The binder covers a largely hydrophobic surface on an AraC effector-binding domain-containing protein, where strands bearing tyrosine and valine lie among helices and methionine-rich loops, with several acidic side chains nearby. All structures and effects described here come from computation, and none has been measured in an experiment.

The target sequence, which may be one domain of the protein: MGYVIEMIETEEQPTLIMKAITPVGDLPKILGKAFGDIIGYIMELGEQPIGPAFVGYFNMDMEKLEVEIGFPVSKELPGKGEILAGHIPAGKQVTCMYKGPYMEMPPAYEAITDWMKENGHTPKGVVYEFYYNSPEEVPESELLTKIVFLVA

The starting design, a 94-residue minibinder: MSFEEFLRILHLLFAGLEAAEKGRMTKRVFKALYKEFERIMKRFGMSAEDAKELFFELMDRVILGNLERYSEKEKKRIEKGYKELKEEVKEELR

Predicted complex (target, then binder):
Amino acid sequence: MGYVIEMIETEEQPTLIMKAITPVGDLPKILGKAFGDIIGYIMELGEQPIGPAFVGYFNMDMEKLEVEIGFPVSKELPGKGEILAGHIPAGKQVTCMYKGPYMEMPPAYEAITDWMKENGHTPKGVVYEFYYNSPEEVPESELLTKIVFLVA
Amino acid sequence: MSFEEFLRILHLLFAGLEAAEKGRMTKRVFKALYKEFERIMKRFGMSAEDAKELFFELMDRVILGNLERYSEKEKKRIEKGYKELKEEVKEELR
Repeated sequence: MGYVIEMIETEEQPTLIMKAITPVGDLPKILGKAFGDIIGYIMELGEQPIGPAFVGYFNMDMEKLEVEIGFPVSKELPGKGEILAGHIPAGKQVTCMYKGPYMEMPPAYEAITDWMKENGHTPKGVVYEFYYNSPEEVPESELLTKIVFLVA
Repeated sequence: MSFEEFLRILHLLFAGLEAAEKGRMTKRVFKALYKEFERIMKRFGMSAEDAKELFFELMDRVILGNLERYSEKEKKRIEKGYKELKEEVKEELR
């Protein structure tokens, strides 16, 4: 099983997000509520997301995990309440499109980490996961998740 | 701990929630999740006993704390099944 890993340079990507600091145990319900609220607001604006739902991980503190939860949008859109105008920063990213069960993702993460070492890329400590489909839509062998490491 | 290892832990916990929700959590699956969690945490200096205690606390929080969307009947069914399985696994891990 080979992973397709590449470094790309990207433009700043506008988003609508919610920020959270949470114990990891609460994350599933926070994600479910946030995705629902944000997609509902995007539709209220008469807009559509231009890419999949995502989570950005900004630290590794199991008790105070810092995340951004959201959707990419085609242009800067106004926030409302807890929903904020945000962005994924411009710059270098190392990416991998992973296909398979979420539980089997660790080898992909290991491959990305090894690839970054071999190719001289220094991670910034921010990782995004983009969810192109869900277990309600496809068998878990067909789940499609993009992993993105921001790099220096 | 690397982001790889941290996210592996998150995905183990979420896999447990999904299995419990769908009625696919067996004793073998539950033990497998624990053993992978234990392996990761022991690498960072946690004792087996502390890893076991933390795993069950996290699984309780993830599974029992994320059933709001289900009817009371479904919630009680999932909770009962999970709690019975947890007690069997805890006894076997003594």

The binder's first helix supplies most of the interface, while its third helix reaches the target around Gly25 and Lys29. Each trial mutates the parent sequence, meaning the best design so far, and is compared with it. Target residues are always identified as such, and all others belong to the binder.

Trial 1. What happens with isoleucine in place of Met1, asparagine in place of Ser2, phenylalanine in place of His11 and threonine in place of Leu33? His11 rests against target Met105 and hydrogen-bonds to target Glu129, while the others only graze the surface.

Prediction: Modelled affinity decreases sharply, and no reliable complex emerges. Phenylalanine cannot hydrogen-bond to glutamate, a plausible cause, although the other mutations may contribute.

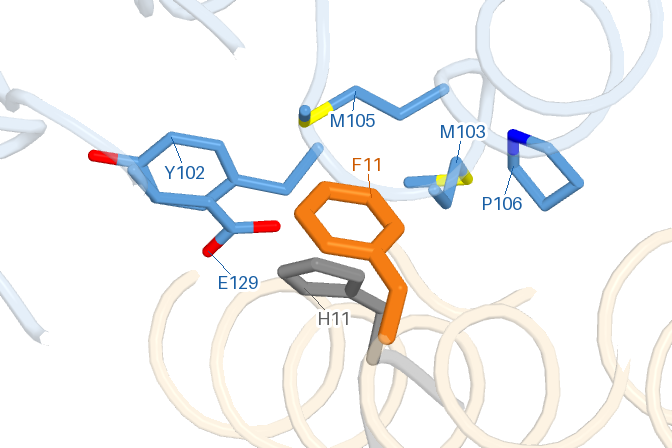
Phenylalanine (orange) in place of His11 (gray), with target Tyr102, Met105 and Glu129 among the residues in blue. Each close-up shows one of several predicted models, with close polar atoms joined by dashes; a bond that most other predictions lack is treated as absent in the text.

Trial 2. What does leucine in place of Phe6 do? The ring lies among target Val24, Met60, Met62 and Leu65.

Prediction: Computed affinity hardly moves, so the parent sequence stays. Leucine keeps contact with target Met60 and Leu65, suggesting that a smaller hydrophobic side chain can serve here.

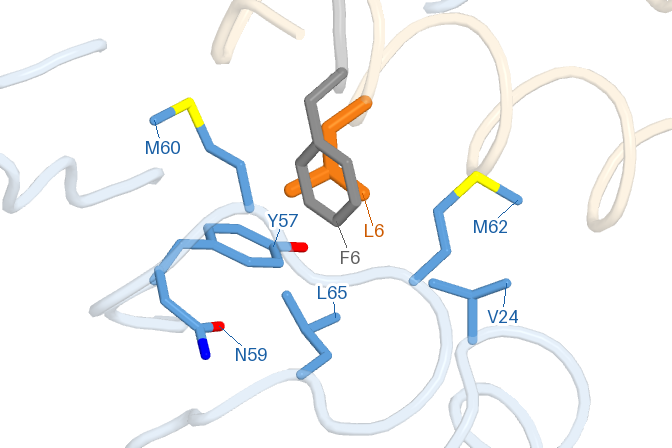
Leucine in place of Phe6, beside target Val24, Met60, Met62 and Leu65.

Trial 3. How does the design fare with glutamate in place of both Phe3 and Ala19, glutamine in place of His11 and lysine in place of Phe14? Phe3 contacts target Tyr57, Asn59, Met60, Gly125 and Val127. His11 bonds to target Glu129, Phe14 meets target Leu27 and Pro28, and Ala19 has no lasting contact.

Prediction: These mutations are predicted to impair binding severely, leaving no credible placement for the binder. Burying charges where aromatic rings sat is probably costly, but no single mutation is isolated.

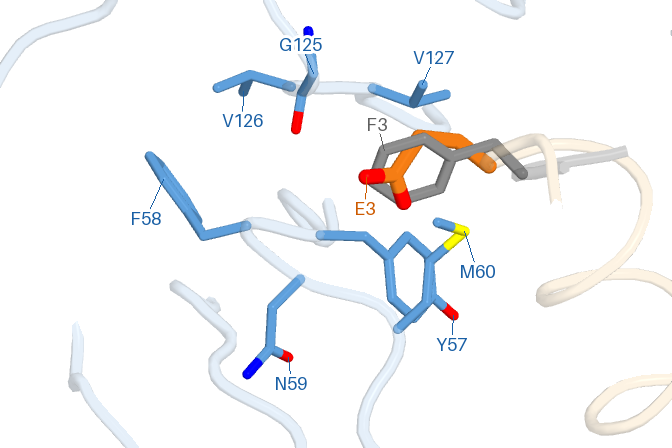
Glutamate in place of Phe3, overlaid on the earlier design's pose near target Tyr57, Met60 and Val127.

Trial 4. What follows from tyrosine in place of Phe14, whose ring leans on target Leu27 and Pro28?

Prediction: Expected affinity is about the same, and the mutation is not kept. Tyrosine preserves that packing and adds a hydrogen bond to the backbone of target Val24. The bond may only repay the cost of taking the hydroxyl out of water.

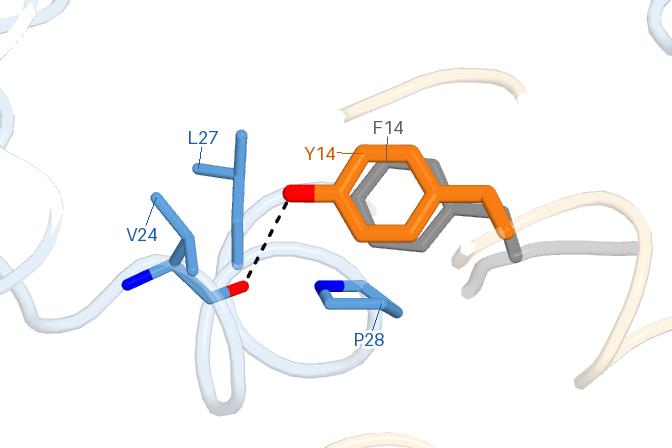
Tyrosine in place of Phe14, with target Val24, Leu27 and Pro28.

Trial 5. What is the effect of glutamate in place of Ser2 and aspartate in place of Glu68? These loop residues brush target Met60 and Lys29, respectively.

Prediction: There is little change in predicted affinity, and the parent sequence stands. Glu2 still skims target Met60 and Asp68 has no stable partner, so both positions seem peripheral.

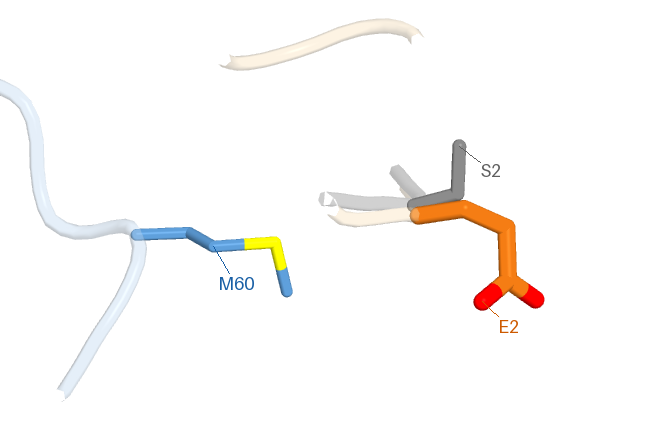
Glutamate in place of Ser2, near target Met60.

Trial 6. What happens with tryptophan in place of Phe3? This first-helix ring sits against target Tyr57, Asn59, Met60, Gly125 and Val127.

Prediction: Modelled affinity increases greatly, and the variant becomes the parent sequence. Trp3 retains most of the old contacts and also reaches target Phe149. Its larger ring system probably fills this hydrophobic pocket more completely.

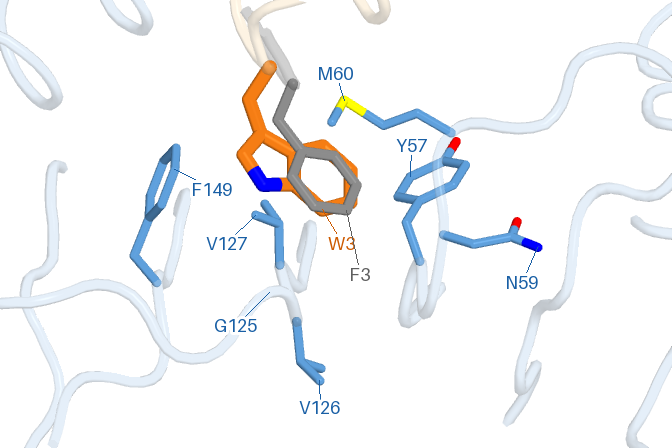
Tryptophan in place of Phe3, among target Tyr57, Met60, Val127 and Phe149.

Trial 7. What comes of leucine in place of Phe6 together with alanine in place of Val62? Phe6 now touches target Val24, Tyr57, Met60, Met62 and Leu65, and Val62, on the third helix, meets target Gly25 and Pro28.

Prediction: The pair is predicted to impair binding and is dropped. Leu6 holds only target Met60 and Leu65, while Ala62 forms a backbone-to-backbone hydrogen bond with target Gly25. Elsewhere, Phe14, Leu17 and Gly65 lose contacts along target Leu27 to Lys29. Leu6 was tolerated earlier, so the cost may arise from shrinking both side chains in this background.

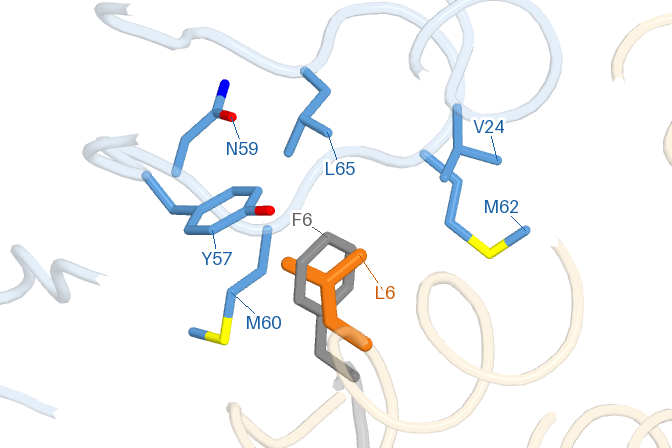
Leucine in place of Phe6, with target Val24, Tyr57, Met60, Met62 and Leu65.

Trial 8. How does the design respond to glutamate in place of Phe6, serine in place of Ala15, isoleucine in place of Leu17 and arginine in place of Gly65? Phe6 occupies the patch around target Met60, Ala15 touches target Met103, Leu17 touches target Pro28, and the Gly65 backbone bonds to target Lys29.

Prediction: A large decrease in computed affinity follows, with no dependable bound structure. A carboxylate in the hydrophobic patch is a likely culprit, though the mutations cannot be separated.

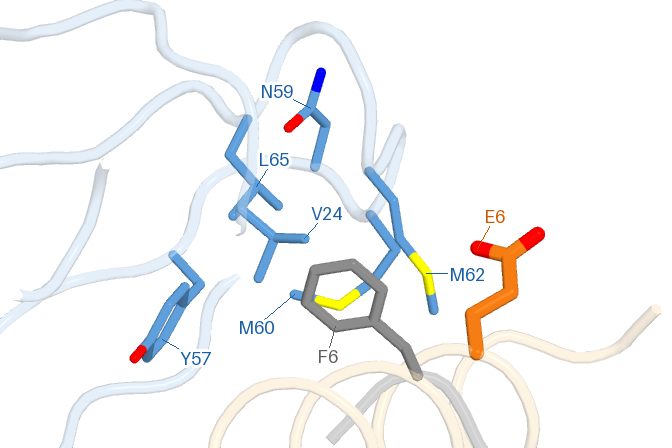
Glutamate in place of Phe6, with target Val24, Met60, Met62 and Leu65.

Trial 9. What do isoleucine in place of Leu10 and tyrosine in place of Leu54 do? Leu10 lies against target Val24 and Tyr57, whereas Leu54, on the third helix, scarcely reaches target Met62.

Prediction: Together they are predicted to improve binding, and both enter the parent sequence. Ile10 adds contact with target Leu27, and Tyr54 settles against target Met62 while hydrogen-bonding to target Glu63. Tyrosine's reach and isoleucine's different branching could each contribute.

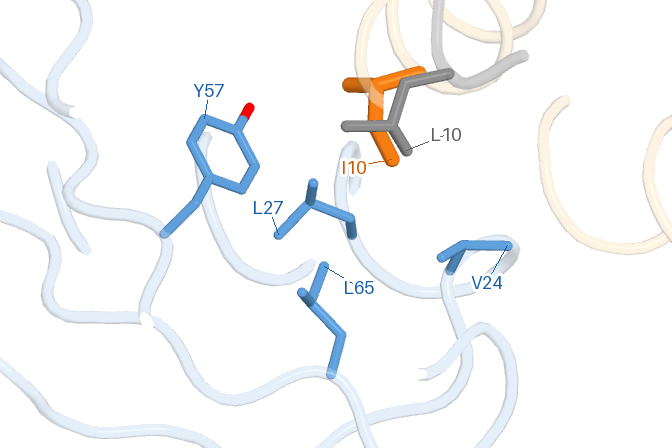
Isoleucine in place of Leu10, with target Val24, Leu27, Tyr57 and Leu65.

Trial 10. What results from phenylalanine in place of Trp3 and leucine in place of each of Ile10, Met41 and Tyr54? Trp3 reaches target Phe149, Ile10 reaches target Leu27, and Tyr54 engages target Met62 and Glu63. Met41, on the second helix, has no persistent target contact.

Prediction: Expected affinity decreases steeply, and the parent sequence is retained. All those contacts disappear, and Leu41 adds none. Undoing the mutations kept in trials 6 and 9 probably explains the loss.

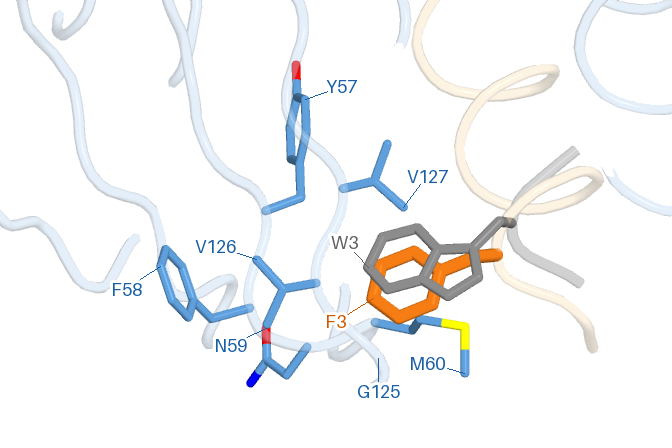
Phenylalanine in place of Trp3, near target Tyr57, Met60 and Val127.

Trial 11. What about phenylalanine in place of Trp3 and leucine in place of Tyr54, leaving Ile10 as it is? Trp3 sits in the pocket containing target Phe149, and Tyr54 lies by target Met62 and Glu63.

Prediction: This pair is predicted to impair binding greatly and is discarded. Phe3 falls short of target Phe149, and Leu54 only grazes target Met62, with no hydrogen bond. Ile10 apparently cannot compensate for losing both larger side chains.

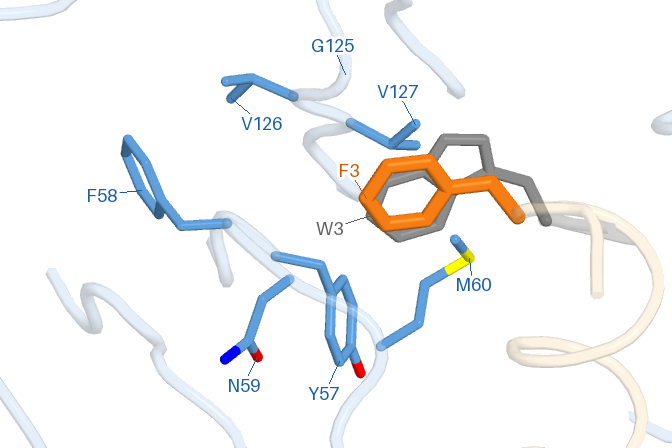
Phenylalanine in place of Trp3, with target Tyr57, Asn59, Met60, Gly125 and Val127.

Trial 12. What happens with threonine in place of Glu4, methionine in place of Leu7, alanine in place of Val62 and serine in place of Asn66? Glu4 lies against target Pro106, Tyr109 and Glu110, and Leu7 against target Tyr57 and Tyr109. Val62 meets target Gly25 and Pro28, and Asn66 meets target Lys29.

Prediction: Computed affinity increases, and all four mutations are carried forward. Thr4 keeps the packing without placing a negative charge beside target Glu110, and Met7 extends to target Glu129. The Ala62 backbone bonds to that of target Gly25, and Ser66 bonds to the backbone of target Lys29. Less repulsion and a closer fit may both help, but the credit belongs to the set.

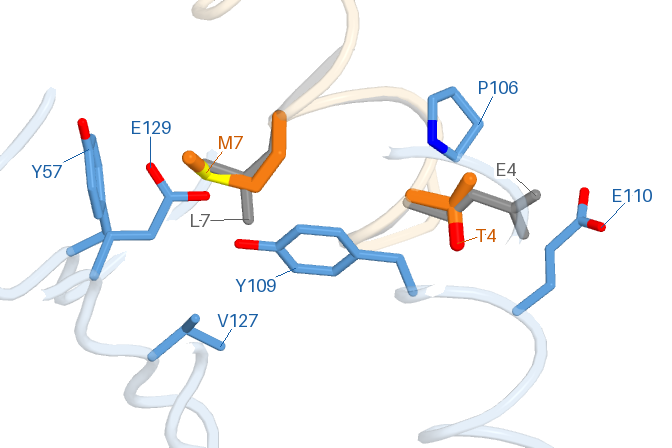
Threonine in place of Glu4 and methionine in place of Leu7, with target Tyr57, Tyr109, Glu110 and Glu129.

Trial 13. What is the effect of phenylalanine in place of Leu12 and isoleucine in place of Leu13? These first-helix leucines touch target Met103 and Val24, respectively.

Prediction: Modelled affinity decreases, so both leucines stay. The new residues keep those partners and Ile13 adds target Pro28, but Ala62 leaves that proline and Ser66 loses its bond to target Lys29. The altered shapes may unsettle the third helix, outweighing the contacts gained.

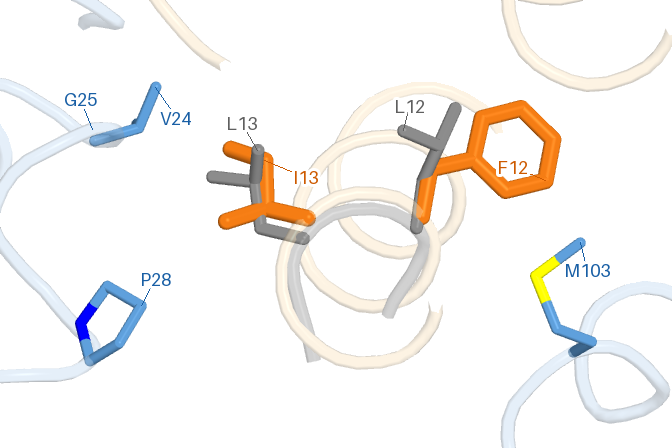
Phenylalanine in place of Leu12 and isoleucine in place of Leu13, with target Val24, Pro28 and Met103.

Trial 14. What follows from threonine in place of Ser2 and leucine in place of Met25? Both sit in loops, with Ser2 brushing target Met60 and Met25 making no regular contact.

Prediction: Binding is predicted to be essentially unchanged, and neither mutation is kept. The contacts remain as they were, as might be expected outside the main interface.

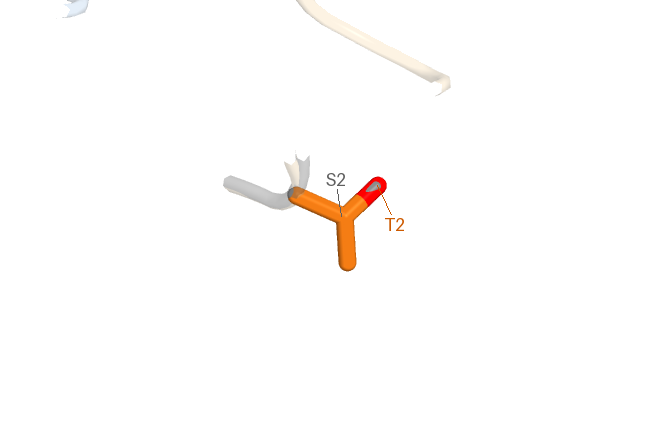
Threonine in place of Ser2, with no target residue near enough to draw.

Trial 15. How does the design fare with lysine in place of both Arg43 and Glu84? These residues, on the second and fourth helices, have no consistent contact with the target.

Prediction: Expected affinity stays about level, and the parent sequence remains. Neither lysine engages the target, which probably explains why even a charge reversal matters little.

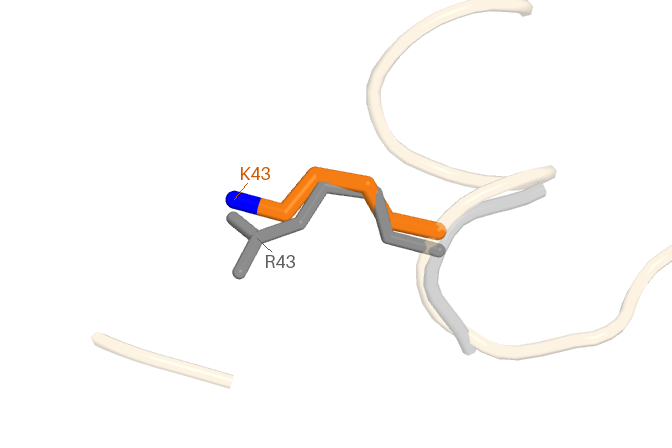
Lysine in place of Arg43, with no target residue close enough to show.

Trial 16. What comes of phenylalanine in place of Ser2, asparagine in place of Arg61, glutamine in place of Gly65 and tyrosine in place of Arg69? Arg61 and Arg69 form salt bridges with target Asp26 and Glu136, respectively, while Ser2 and Gly65 skim target Met60 and Lys29.

Prediction: The combination is predicted to impair binding and is set aside. Gln65 bonds to target Asp26 and rests on target Lys29, but both salt bridges vanish, and Phe2 and Tyr69 hardly touch the surface. Losing positive charge beside the acidic residues is a plausible cause.

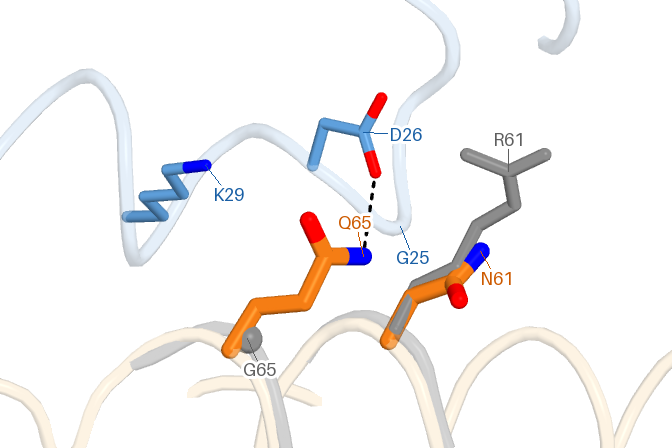
Asparagine in place of Arg61 and glutamine in place of Gly65, with target Gly25, Asp26 and Lys29.

Trial 17. What do valine in place of Leu58 and lysine in place of Arg61 do? Leu58 contacts target Val24, and Arg61 lies over target Gly25 while pairing with target Asp26.

Prediction: Computed affinity is much the same, and the parent sequence stands. Both new residues keep the packing, but Lys61 forms no salt bridge. That bridge therefore seems dispensable, at least while the positive charge remains.

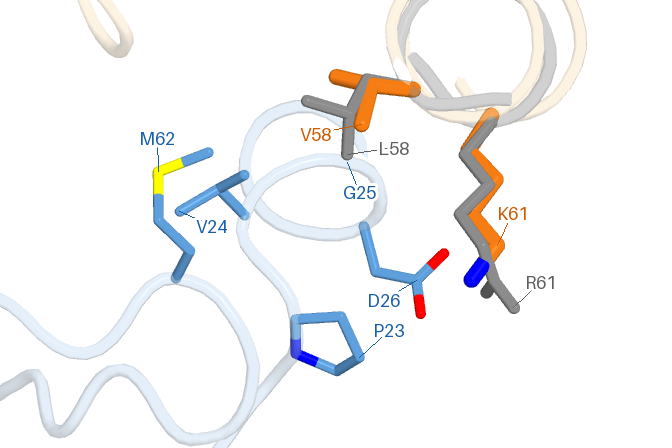
Valine in place of Leu58 and lysine in place of Arg61, with target Val24, Gly25 and Asp26.

The best design overall comes from trial 12. It carries Trp3, Thr4, Met7, Ile10, Tyr54, Ala62 and Ser66, has a confidently modelled interface, and is predicted to bind far better than the starting design.

Its sequence: MSWTEFMRIIHLLFAGLEAAEKGRMTKRVFKALYKEFERIMKRFGMSAEDAKEYFFELMDRAILGSLERYSEKEKKRIEKGYKELKEEVKEELR

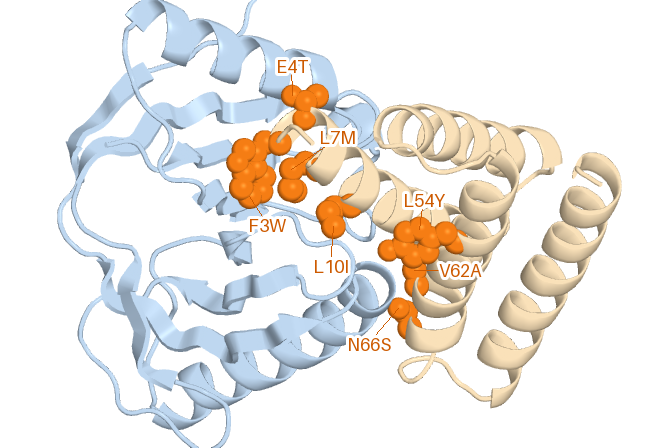
The whole final complex, with the target pale blue, the binder pale orange and the side chains that differ from the start as orange spheres.

For this target, the predictions favor a first helix with a well-fitted hydrophobic face. The clearest preference is tryptophan at position 3, reaching target Phe149, the only gain traced to a single mutation. Position 6 suits phenylalanine, with leucine tolerated in the starting design, and position 14 accepts phenylalanine or tyrosine. His11 supplies a hydrogen bond to target Glu129 that appears worth keeping, although it is never mutated alone.

Other preferences emerge in groups. Branched Ile10 is favored together with Tyr54, whose ring and hydroxyl engage target Met62 and Glu63. Neutral Thr4 beside target Glu110 is favored together with flexible Met7 and with small residues at 62 and 66 that bond to the target backbone.

The predictions disfavor combinations that put charges at positions 3, 6 or 14, replace the leucines at 12 and 13 with phenylalanine and isoleucine, or remove the positive charges at both 61 and 69. Mutations confined to positions with little or no target contact leave predicted affinity about where it was.